# Editing a nanobody against a HigA family antidote protein

The target is a bacterial addiction module antidote protein of the HigA family: MARNENRRPPVHPGEILKHDFLEELEVTPYRLAKDIHVPTNRITGIVNETRAITADTALRLGRYFGTSAEMWLNLQSDYELELVRRQHGSDIDKIAAFG

The starting binder is a 126-residue nanobody: EVQLVESGGGLVQAGDSLRLSCTASGRTSSIYLMAWFRQAPGKEREFVSVILNGRIVLDYADSVRGRFSISADSAKNTVYLQMNSLKPEDTAVYYCAVAGKGRIRGFPREEPYEHWGQGTQVTVSS

Predicted structure:
């Protein structure tokens, strides 16, 4: 199995949307936004990795691309956890477990 | 070339648990998706679960969600399927499959998967 490099930024779900969906299907962010009935800046924000995928967006992407909404939310959750671990992991590790 | 070997199948009773393994060898650096599929007698092969980069669980089929869990050990090039609360309807040959980058959109279908294992039989009696 392939492994992520330790020094790379965490994988934002926008990277998956951009490379594995939009580029592969030749769908522009504008066309996607139009077809799923959201403002274009929601899609460009996700693709540019400045905006999170919400439940609303995940449901629309799932319907449009034939995936589950859970796929998109799992990508988002993994990104958020990884980001926090890299930024604050040592501080978090100092927390004593309850009990 | 990638080779896949499944193991861990067997005969169990309804309610039991079983863990399947799939070990990849060969040119494993190209693997992006690892998935489990299953084929019950007289039915088409169906998607069960998929993991991205050995870390991110992307999805489960609705019929197994909450009962099955996919995981990986990247050091061993191995993916696992933990199957809990087994039912007779889970009786099937379970297959491991892998796909490279550029194939993620099609993950619930067989078409994107470039290499498949031989399968391992799971039989759940009532």
């Amino acid at each position: 199995m392939a492994r992520n490099e330790n020094r790379r930024p965490p994988v934002h779900p926008g990277e998956i949307l951009k490379h594995d969906f939009l580029e592969e299907l030749e769908v522009t962010p504008y066309r996607l936004a139009k077809d799923i009935h959201v403002p274009t800046n929601r899609i460009t924000g996700i693709v540019n990795e400045t905006r999170a995928i919400t439940a609303d967006t995940a449901l629309r992407l799932g319907r449009y691309f034939g995936t589950s909404a859970e796929m998109w939310l799992n990508l988002q959750s993994d990104y958020e956890l990884e980001l926090v671990r890299r930024q604050h992991g040592s501080d978090i590790d100092k927390i004593a477990a309850f009990g | 070339e990638v080779q896949l070997v499944e193991s861990g199948g067997g005969l169990v009773q309804a309610g039991d648990s079983l863990r399947l393994s799939c070990t990849a060898s060969g040119r494993t650096s190209s693997i992006y998706l690892m998935a489990w599929f299953r084929q019950a007698p007289g039915k088409e092969r169906e998607f069960v679960s998929v993991i991205l980069n050995g870390r991110i669980v992307l999805d489960y089929a609705d019929s197994v969600r909450g009962r099955f869990s996919i995981s990986a050990d990247s050091a061993k090039n191995t993916v696992y399927l933990q199957m809990n609360s087994l039912k007779p309807e889970d009786t099937a040959v379970y297959y491991c499959a892998v796909a490279g980058k550029g194939r993620i959109r099609g993950f619930p279908r067989e078409e994107p998967y470039e290499h498949w294992g031989q399968g391992t039989q799971v039989t759940v009696s009532s």

The site on the target is mostly helical. It offers hydrophobic side chains (Ile16, Phe21, Leu25, Met71, Leu75) among acidic ones (Asp20, Glu24, Glu70, Asp78, Glu82) and the polar Asn74. Target loops contribute Val11, Gly66, Thr67 and Ser68.

The nanobody begins with Tyr32 of CDR1, residues 55 to 59 of CDR2, and Ile104, Arg105 and Phe107 of CDR3 at the interface. Numbering is sequential along each chain and follows no antibody scheme. All structures here are predicted, and every binding outcome is computed from them rather than measured. Each mutant is made from, and compared with, the best design so far.

## R105W + F107Y

With R105W + F107Y in CDR3, the modelled interface improves greatly. Arg105 lay against target Phe21 and Leu25, and tryptophan keeps both while reaching Glu24. Tyr107 retains phenylalanine's contact with target Met71, adds Thr67 and hydrogen-bonds to the backbone of Ser68. Framework Arg65 also comes to rest on target Glu70.

An indole plausibly suits the hydrophobic patch, and the new hydroxyl offers a polar anchor, but their contributions cannot be separated here. Both edits are carried forward.

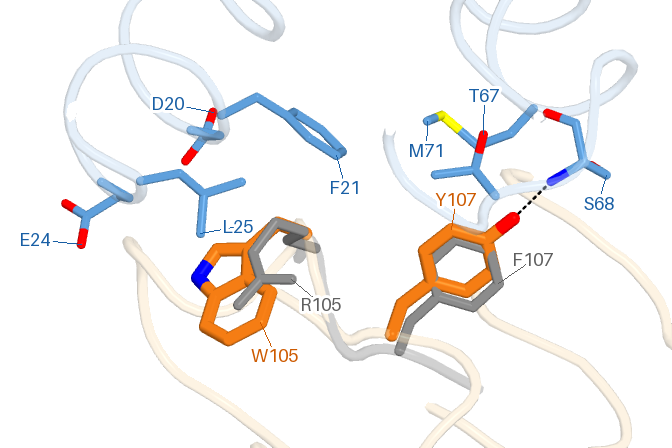
R105W + F107Y beside target Phe21, Glu24, Leu25, Thr67, Ser68 and Met71, with old side chains gray, new ones orange and target residues blue. These views use one predicted model apiece and draw its polar contacts as dashes; only those that persist from model to model count as bonds in the text.

## D59T + G102A

The D59T + G102A mutant is predicted to bind far worse. In CDR2, Asp59 made a hydrogen bond to target Ser68, while Gly102 in CDR3 only grazed target Asp20 and Glu24. The mutant cannot be placed reliably, so its contacts are unknown and neither edit can be singled out.

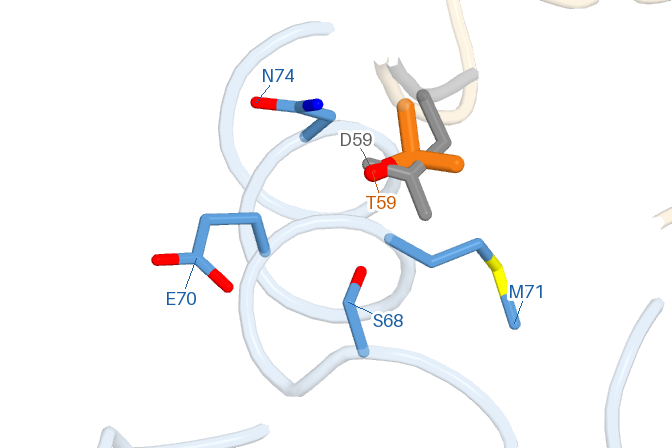
D59T laid onto the earlier pose, near target Ser68, Glu70, Met71 and Asn74.

## I56L + V57T

I56L + V57T is predicted to be tolerated, with no clear gain. In CDR2, Ile56 packed against target Leu75 and Asp78; leucine keeps Leu75 and trades Asp78 for Val11 and Ile16. Binder position 57 stays marginal, brushing target Asn74 as valine and Leu75 and Asp78 as threonine. Neither edit is kept.

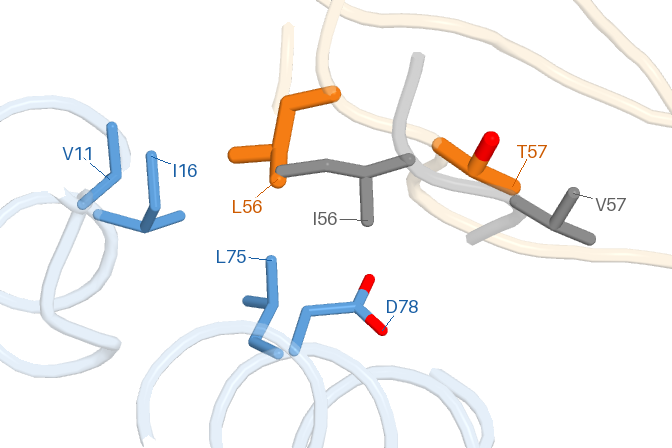
I56L + V57T with target Val11, Ile16, Leu75 and Asp78.

## L52F

L52F leaves predicted binding about the same. Leu52 in CDR2 scarcely reaches target Ile16 and Leu75, whereas the larger ring settles on Ile16. The backbone of binder residues 102 to 104 gains hydrogen bonds to target Asp20, but binder Tyr32 loses its own, and framework Arg65 leaves target Glu70. Gains and losses may cancel, and leucine stays.

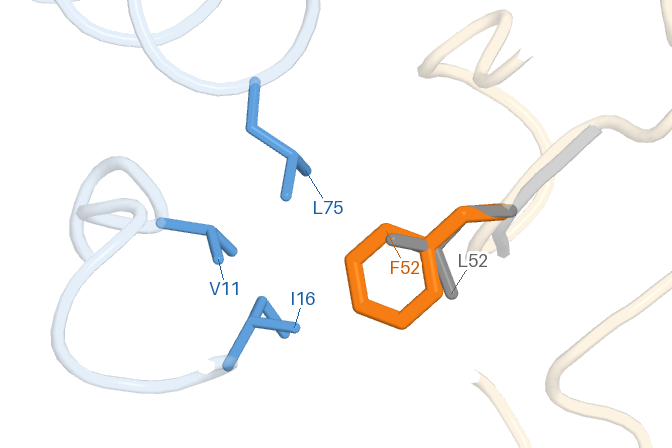
L52F beside target Val11, Ile16 and Leu75.

## L52K + D59S

After L52K + D59S, predicted binding is much weaker. Unlike leucine, Lys52 packs against target Ile16 and Asp20, forming a salt bridge with the latter. Ser59, however, loses the hydrogen bond to target Ser68 and merely skims Met71. The pose shifts, taking binder Leu58 off target Met71 and Leu75, and binder Arg65 off target Glu70. A new salt bridge apparently cannot repay that disruption.

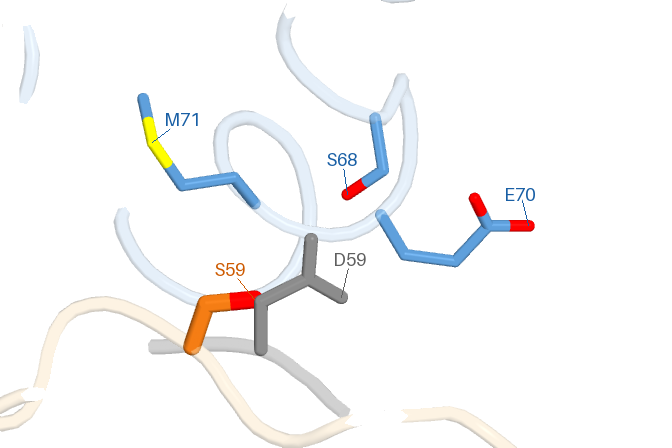
The D59S edit of this pair, with target Ser68, Glu70 and Met71.

## I104R

I104R makes the nanobody far less likely to bind, by the model. Ile104 in CDR3 rested on target Asp20, so a positive charge might look attractive, yet no dependable pose emerges. Target Ile16 and Phe21 are also close, and that hydrophobic setting may suit a long, charged side chain poorly.

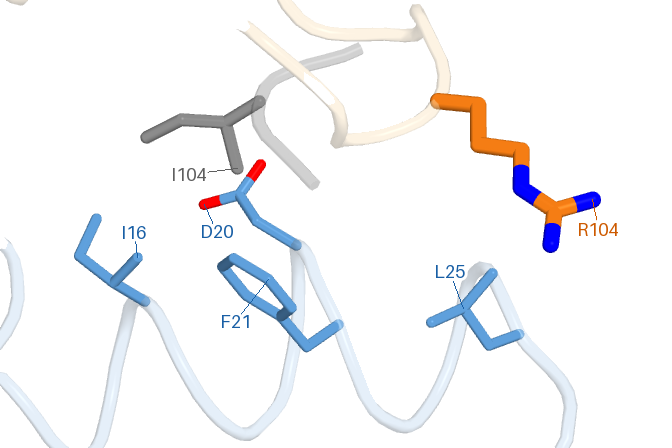
I104R superimposed on the earlier pose, among target Ile16, Asp20, Phe21 and Leu25.

## D59N

D59N is predicted to be severely damaging. The binder's aspartate hydrogen-bonded to target Ser68, and with asparagine the complex has no trustworthy arrangement. Since the two side chains are nearly the same size, the charged carboxylate itself seems to matter.

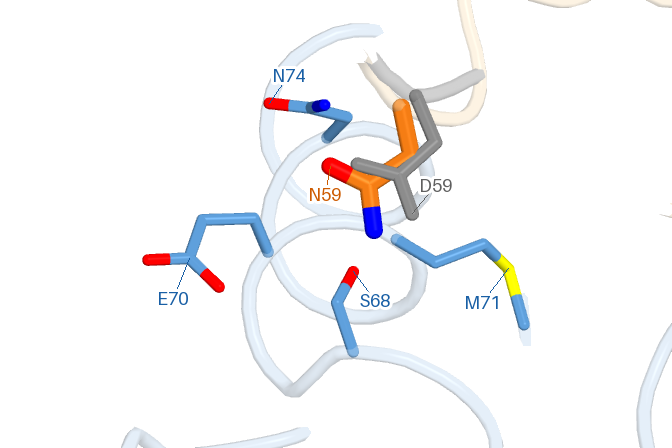
D59N placed on the earlier pose, with target Ser68, Glu70, Met71 and Asn74.

## N53K + D59F

With N53K + D59F, the modelled interface deteriorates sharply. Position 53 in CDR2 stays peripheral, glancing off target Glu5 before and Glu15 after. Phe59 gives up the hydrogen bond to target Ser68 and lies against Glu70, which binder Arg65 vacates. Position 59 is the likelier cause, though the pair alone cannot establish that.

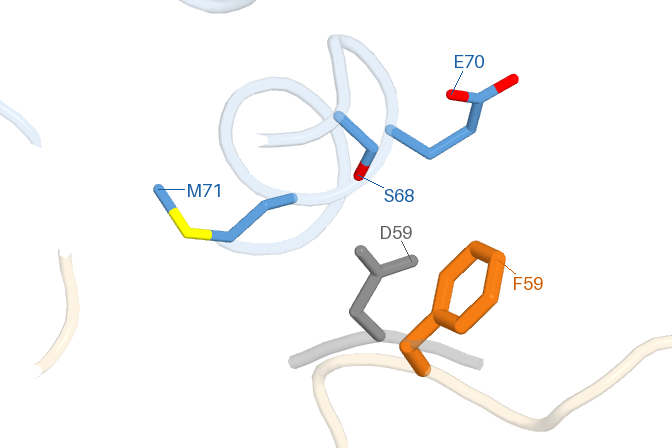
The D59F edit of this pair, near target Ser68, Glu70 and Met71.

## D59F

On its own, D59F is predicted to bind far worse, so the loss does not require N53K. The ring touches target Ser68 but cannot replace aspartate's hydrogen bond. Binder Val57 gains a backbone hydrogen bond to target Asn74, and binder Arg65 turns its packing with target Glu70 into a salt bridge, without rescuing the mutant.

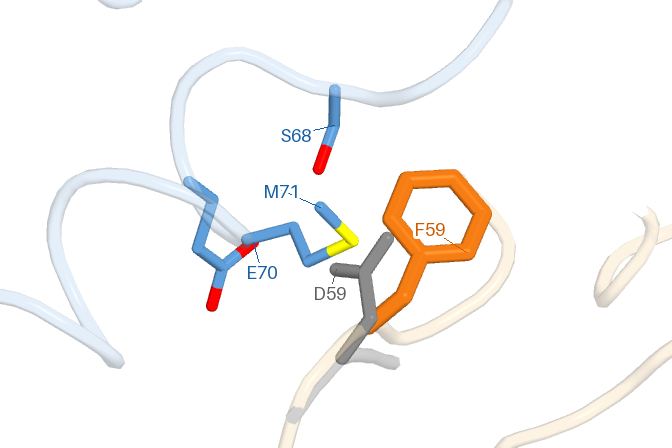
D59F alone, beside target Ser68, Glu70 and Met71.

## V57Y

V57Y makes predicted binding much weaker. The binder's valine hardly met target Asn74, while tyrosine packs against target Val11, Ile16 and Leu75. The nanobody shifts, however: its Tyr32 loses the hydrogen bond to target Asp20, and its Leu58 leaves target Met71 and Leu75. Making room for the ring seems to cost more than it returns.

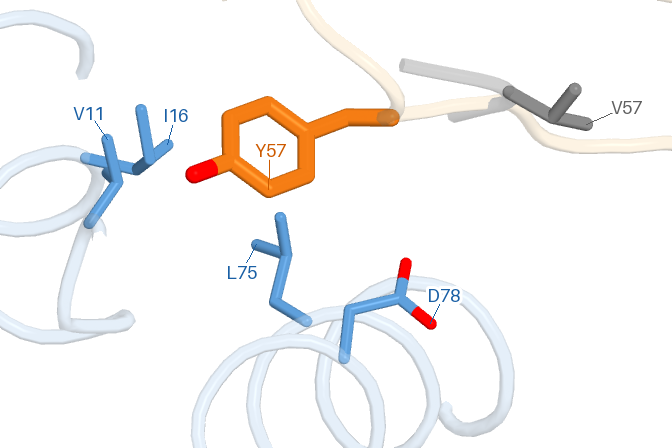
V57Y with target Val11, Ile16, Leu75 and Asp78, the old binder laid onto the new pose.

## Y107H

The Y107H mutant is predicted to bind worse. Tyr107 covered target Thr67 and Met71 and bonded to the Ser68 backbone; histidine makes only faint contact with Gly66, Thr67 and Met71. The smaller ring probably lacks the reach, and new packing of binder Tyr32 on target Asp20 does not compensate.

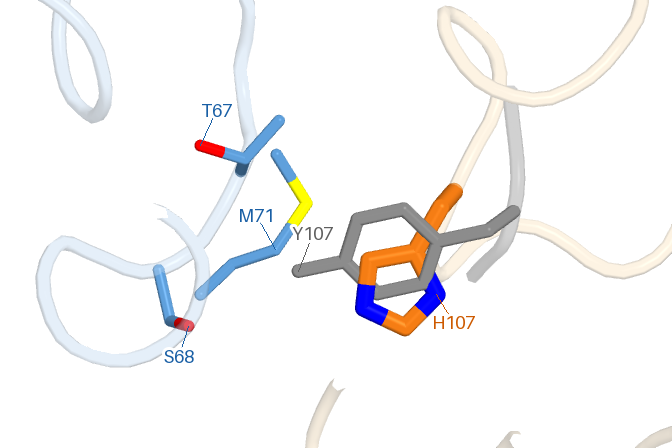
Y107H facing target Thr67, Ser68 and Met71.

## I104H

I104H causes the modelled interface to deteriorate greatly. The binder's histidine keeps isoleucine's contact with target Asp20, hydrogen-bonds to that residue's backbone and reaches Glu24. These added contacts do not explain the result, although the accompanying shift in pose may contribute.

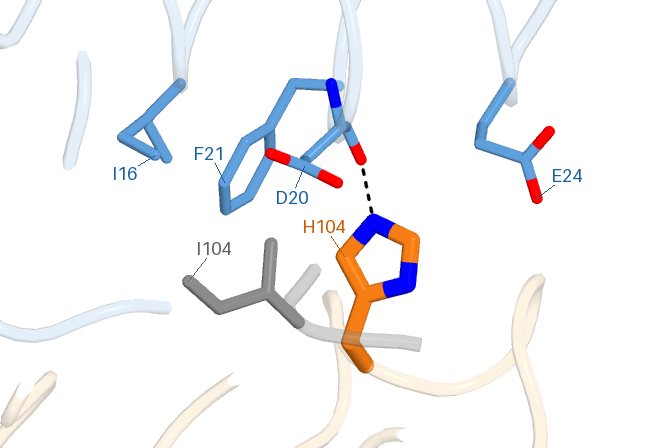
I104H among target Ile16, Asp20, Phe21 and Glu24.

## P108L

P108L is predicted to be advantageous. Pro108 in CDR3 just brushed target Gly66, and leucine touches Gly66 and Thr67 only lightly, so contacts offer little explanation. Removing proline's backbone constraint might help the loop settle around neighbouring Tyr107. The edit joins the best design so far.

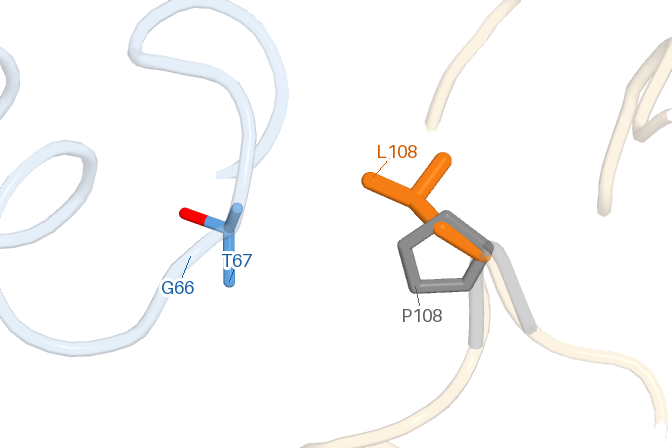
P108L next to target Gly66 and Thr67.

## Y32R

With Y32R, predicted binding is stronger. The CDR1 hydrogen bond to target Asp20 becomes a salt bridge, a plausible benefit on this acidic surface. Elsewhere, binder Leu52 gains packing against target Ile16, while binder Ile104 loses packing with target Ile16 and Phe21. Arg32 is carried forward.

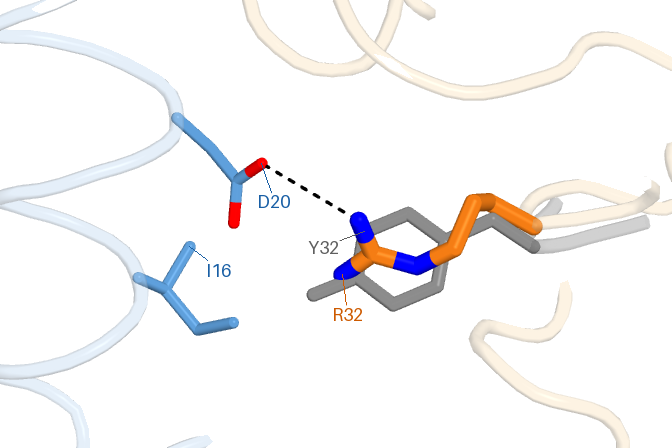
Y32R with target Ile16 and Asp20.

## D59I

The D59I mutant is much less likely to bind, by the model. Isoleucine has no polar side-chain group to maintain the binder's hydrogen bond to target Ser68, and the nanobody's placement becomes uncertain. The edits kept at positions 32 and 108 evidently do not make Asp59 dispensable.

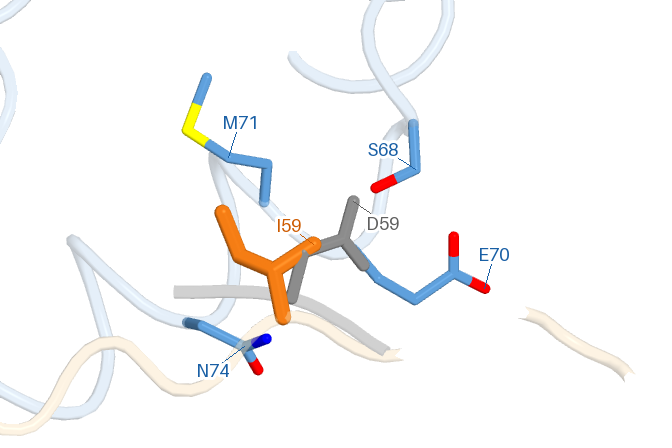
D59I overlaid on the earlier pose, near target Ser68, Glu70, Met71 and Asn74.

## Y107L

Y107L is predicted to be highly damaging. Leu107 still meets target Met71 but loses Thr67 and the hydrogen bond to the Ser68 backbone. Other contacts rearrange, with gains at binder Val57 and Ile104 and losses at binder Leu52 and Arg65. Together with Y107H, this suggests that the position needs both a ring and a far-reaching polar tip.

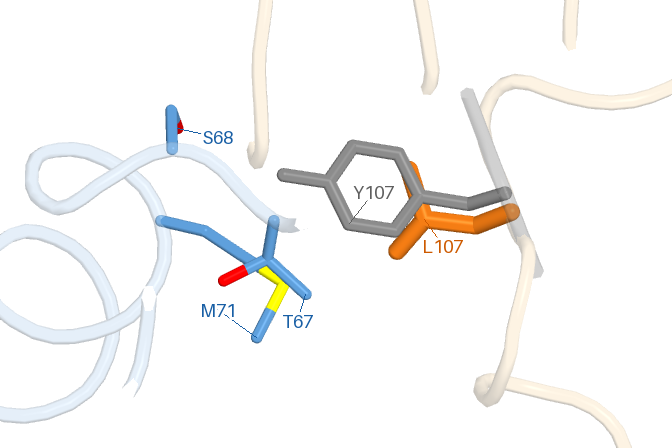
Y107L beside target Thr67, Ser68 and Met71.

## D59S

As a single edit, D59S gives far weaker predicted binding. Serine can form hydrogen bonds, but here it only grazes target Ser68, aspartate's former partner. The backbone bond to target Asn74 passes from binder Leu58 to Val57, and binder Arg65 and Leu108 lose their packing. A short hydroxyl side chain appears to be no substitute for the carboxylate.

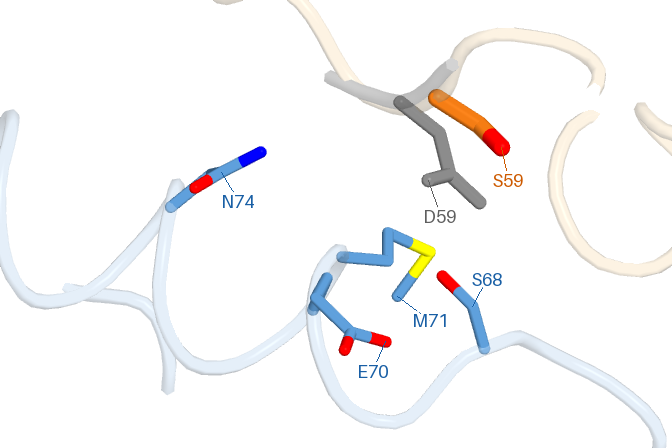
D59S with target Ser68, Glu70, Met71 and Asn74.

## I104L

I104L leaves the modelled interface about as good as before. Leu104 keeps the contact with target Asp20 and adds Ile16 and Phe21, while binder Leu52 comes off target Ile16. Set against the arginine and histidine mutants, this points to a preference for an aliphatic side chain. Isoleucine is retained.

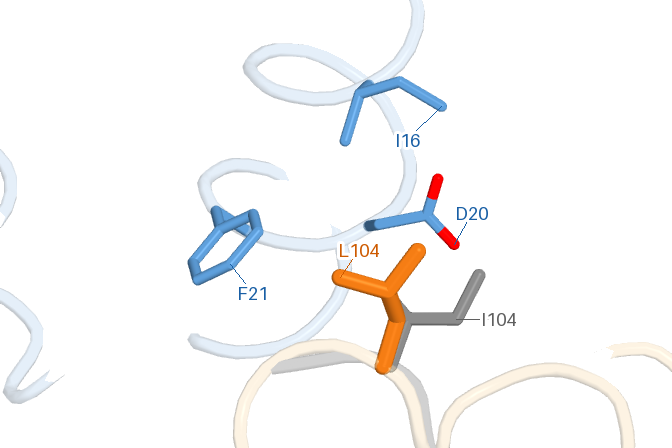
I104L against target Ile16, Asp20 and Phe21.

## R32K + G102R

The R32K + G102R mutant is predicted to bind worse. Arg32 formed a salt bridge with target Asp20, but lysine finds no lasting partner. Arg102 takes over that bridge and packs against target His19, where glycine had only skimmed Glu24. Binder Leu52 and Leu108 lose their contacts with target Ile16 and Thr67, respectively. The bridge may be better made from CDR1, though neither edit is tested alone, and neither is kept.

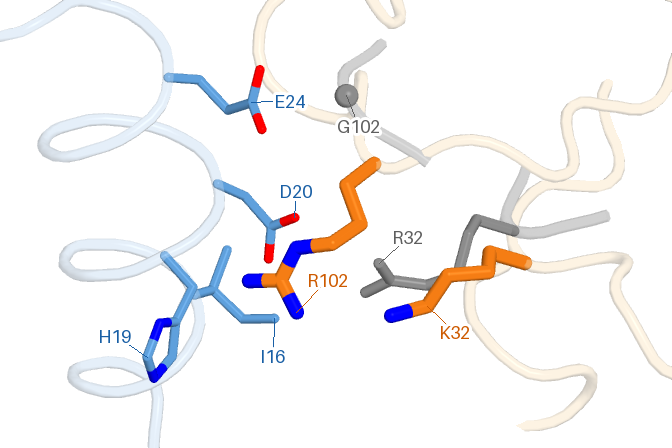
R32K + G102R near target Ile16, His19, Asp20 and Glu24.

## The final design

The best design overall carries Y32R + R105W + F107Y + P108L: EVQLVESGGGLVQAGDSLRLSCTASGRTSSIRLMAWFRQAPGKEREFVSVILNGRIVLDYADSVRGRFSISADSAKNTVYLQMNSLKPEDTAVYYCAVAGKGRIWGYLREEPYEHWGQGTQVTVSS

It is predicted to bind far better than the starting nanobody, and its interface is modelled with confidence.

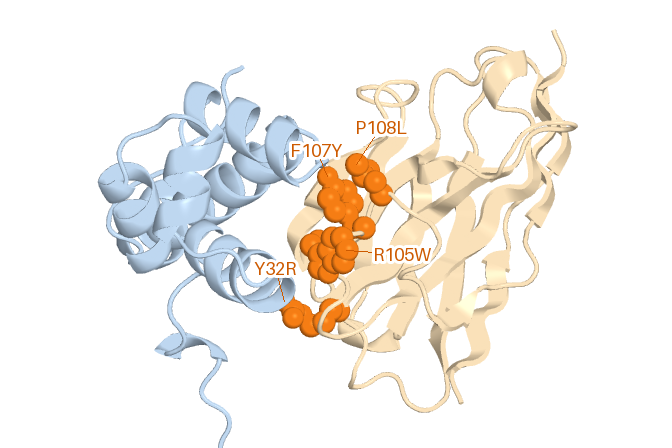
The whole final complex, with the target pale blue, the binder pale orange and side chains that differ from the start as orange spheres.

## What this target wants from a binder

The predictions favor two polar anchors at target Ser68: binder Asp59 and Tyr107. Every mutant that replaces Asp59 fares far worse, even with asparagine, and neither histidine nor leucine matches Tyr107, which also covers target Thr67 and Met71. Next to it, binder position 108 does better with leucine than proline.

Around target Asp20, the predictions favor arginine at binder position 32 for a salt bridge, and isoleucine or leucine at 104. Binder Trp105 covers target Phe21 and Leu25, although its benefit is seen only together with F107Y. In CDR2, Arg55 pairs with target Asp78, and Leu58 rests on target Met71 and Leu75; neither binder position is varied.

The modelled interface tolerates L52F and the modest I56L + V57T. The changes to avoid are replacing Asp59 or Tyr107, putting bulky tyrosine at 57, putting arginine or histidine at 104, and combining R32K with G102R. Extra contacts alone are a poor guide, since every mutant here that gains them while shifting the pose is predicted to bind far worse.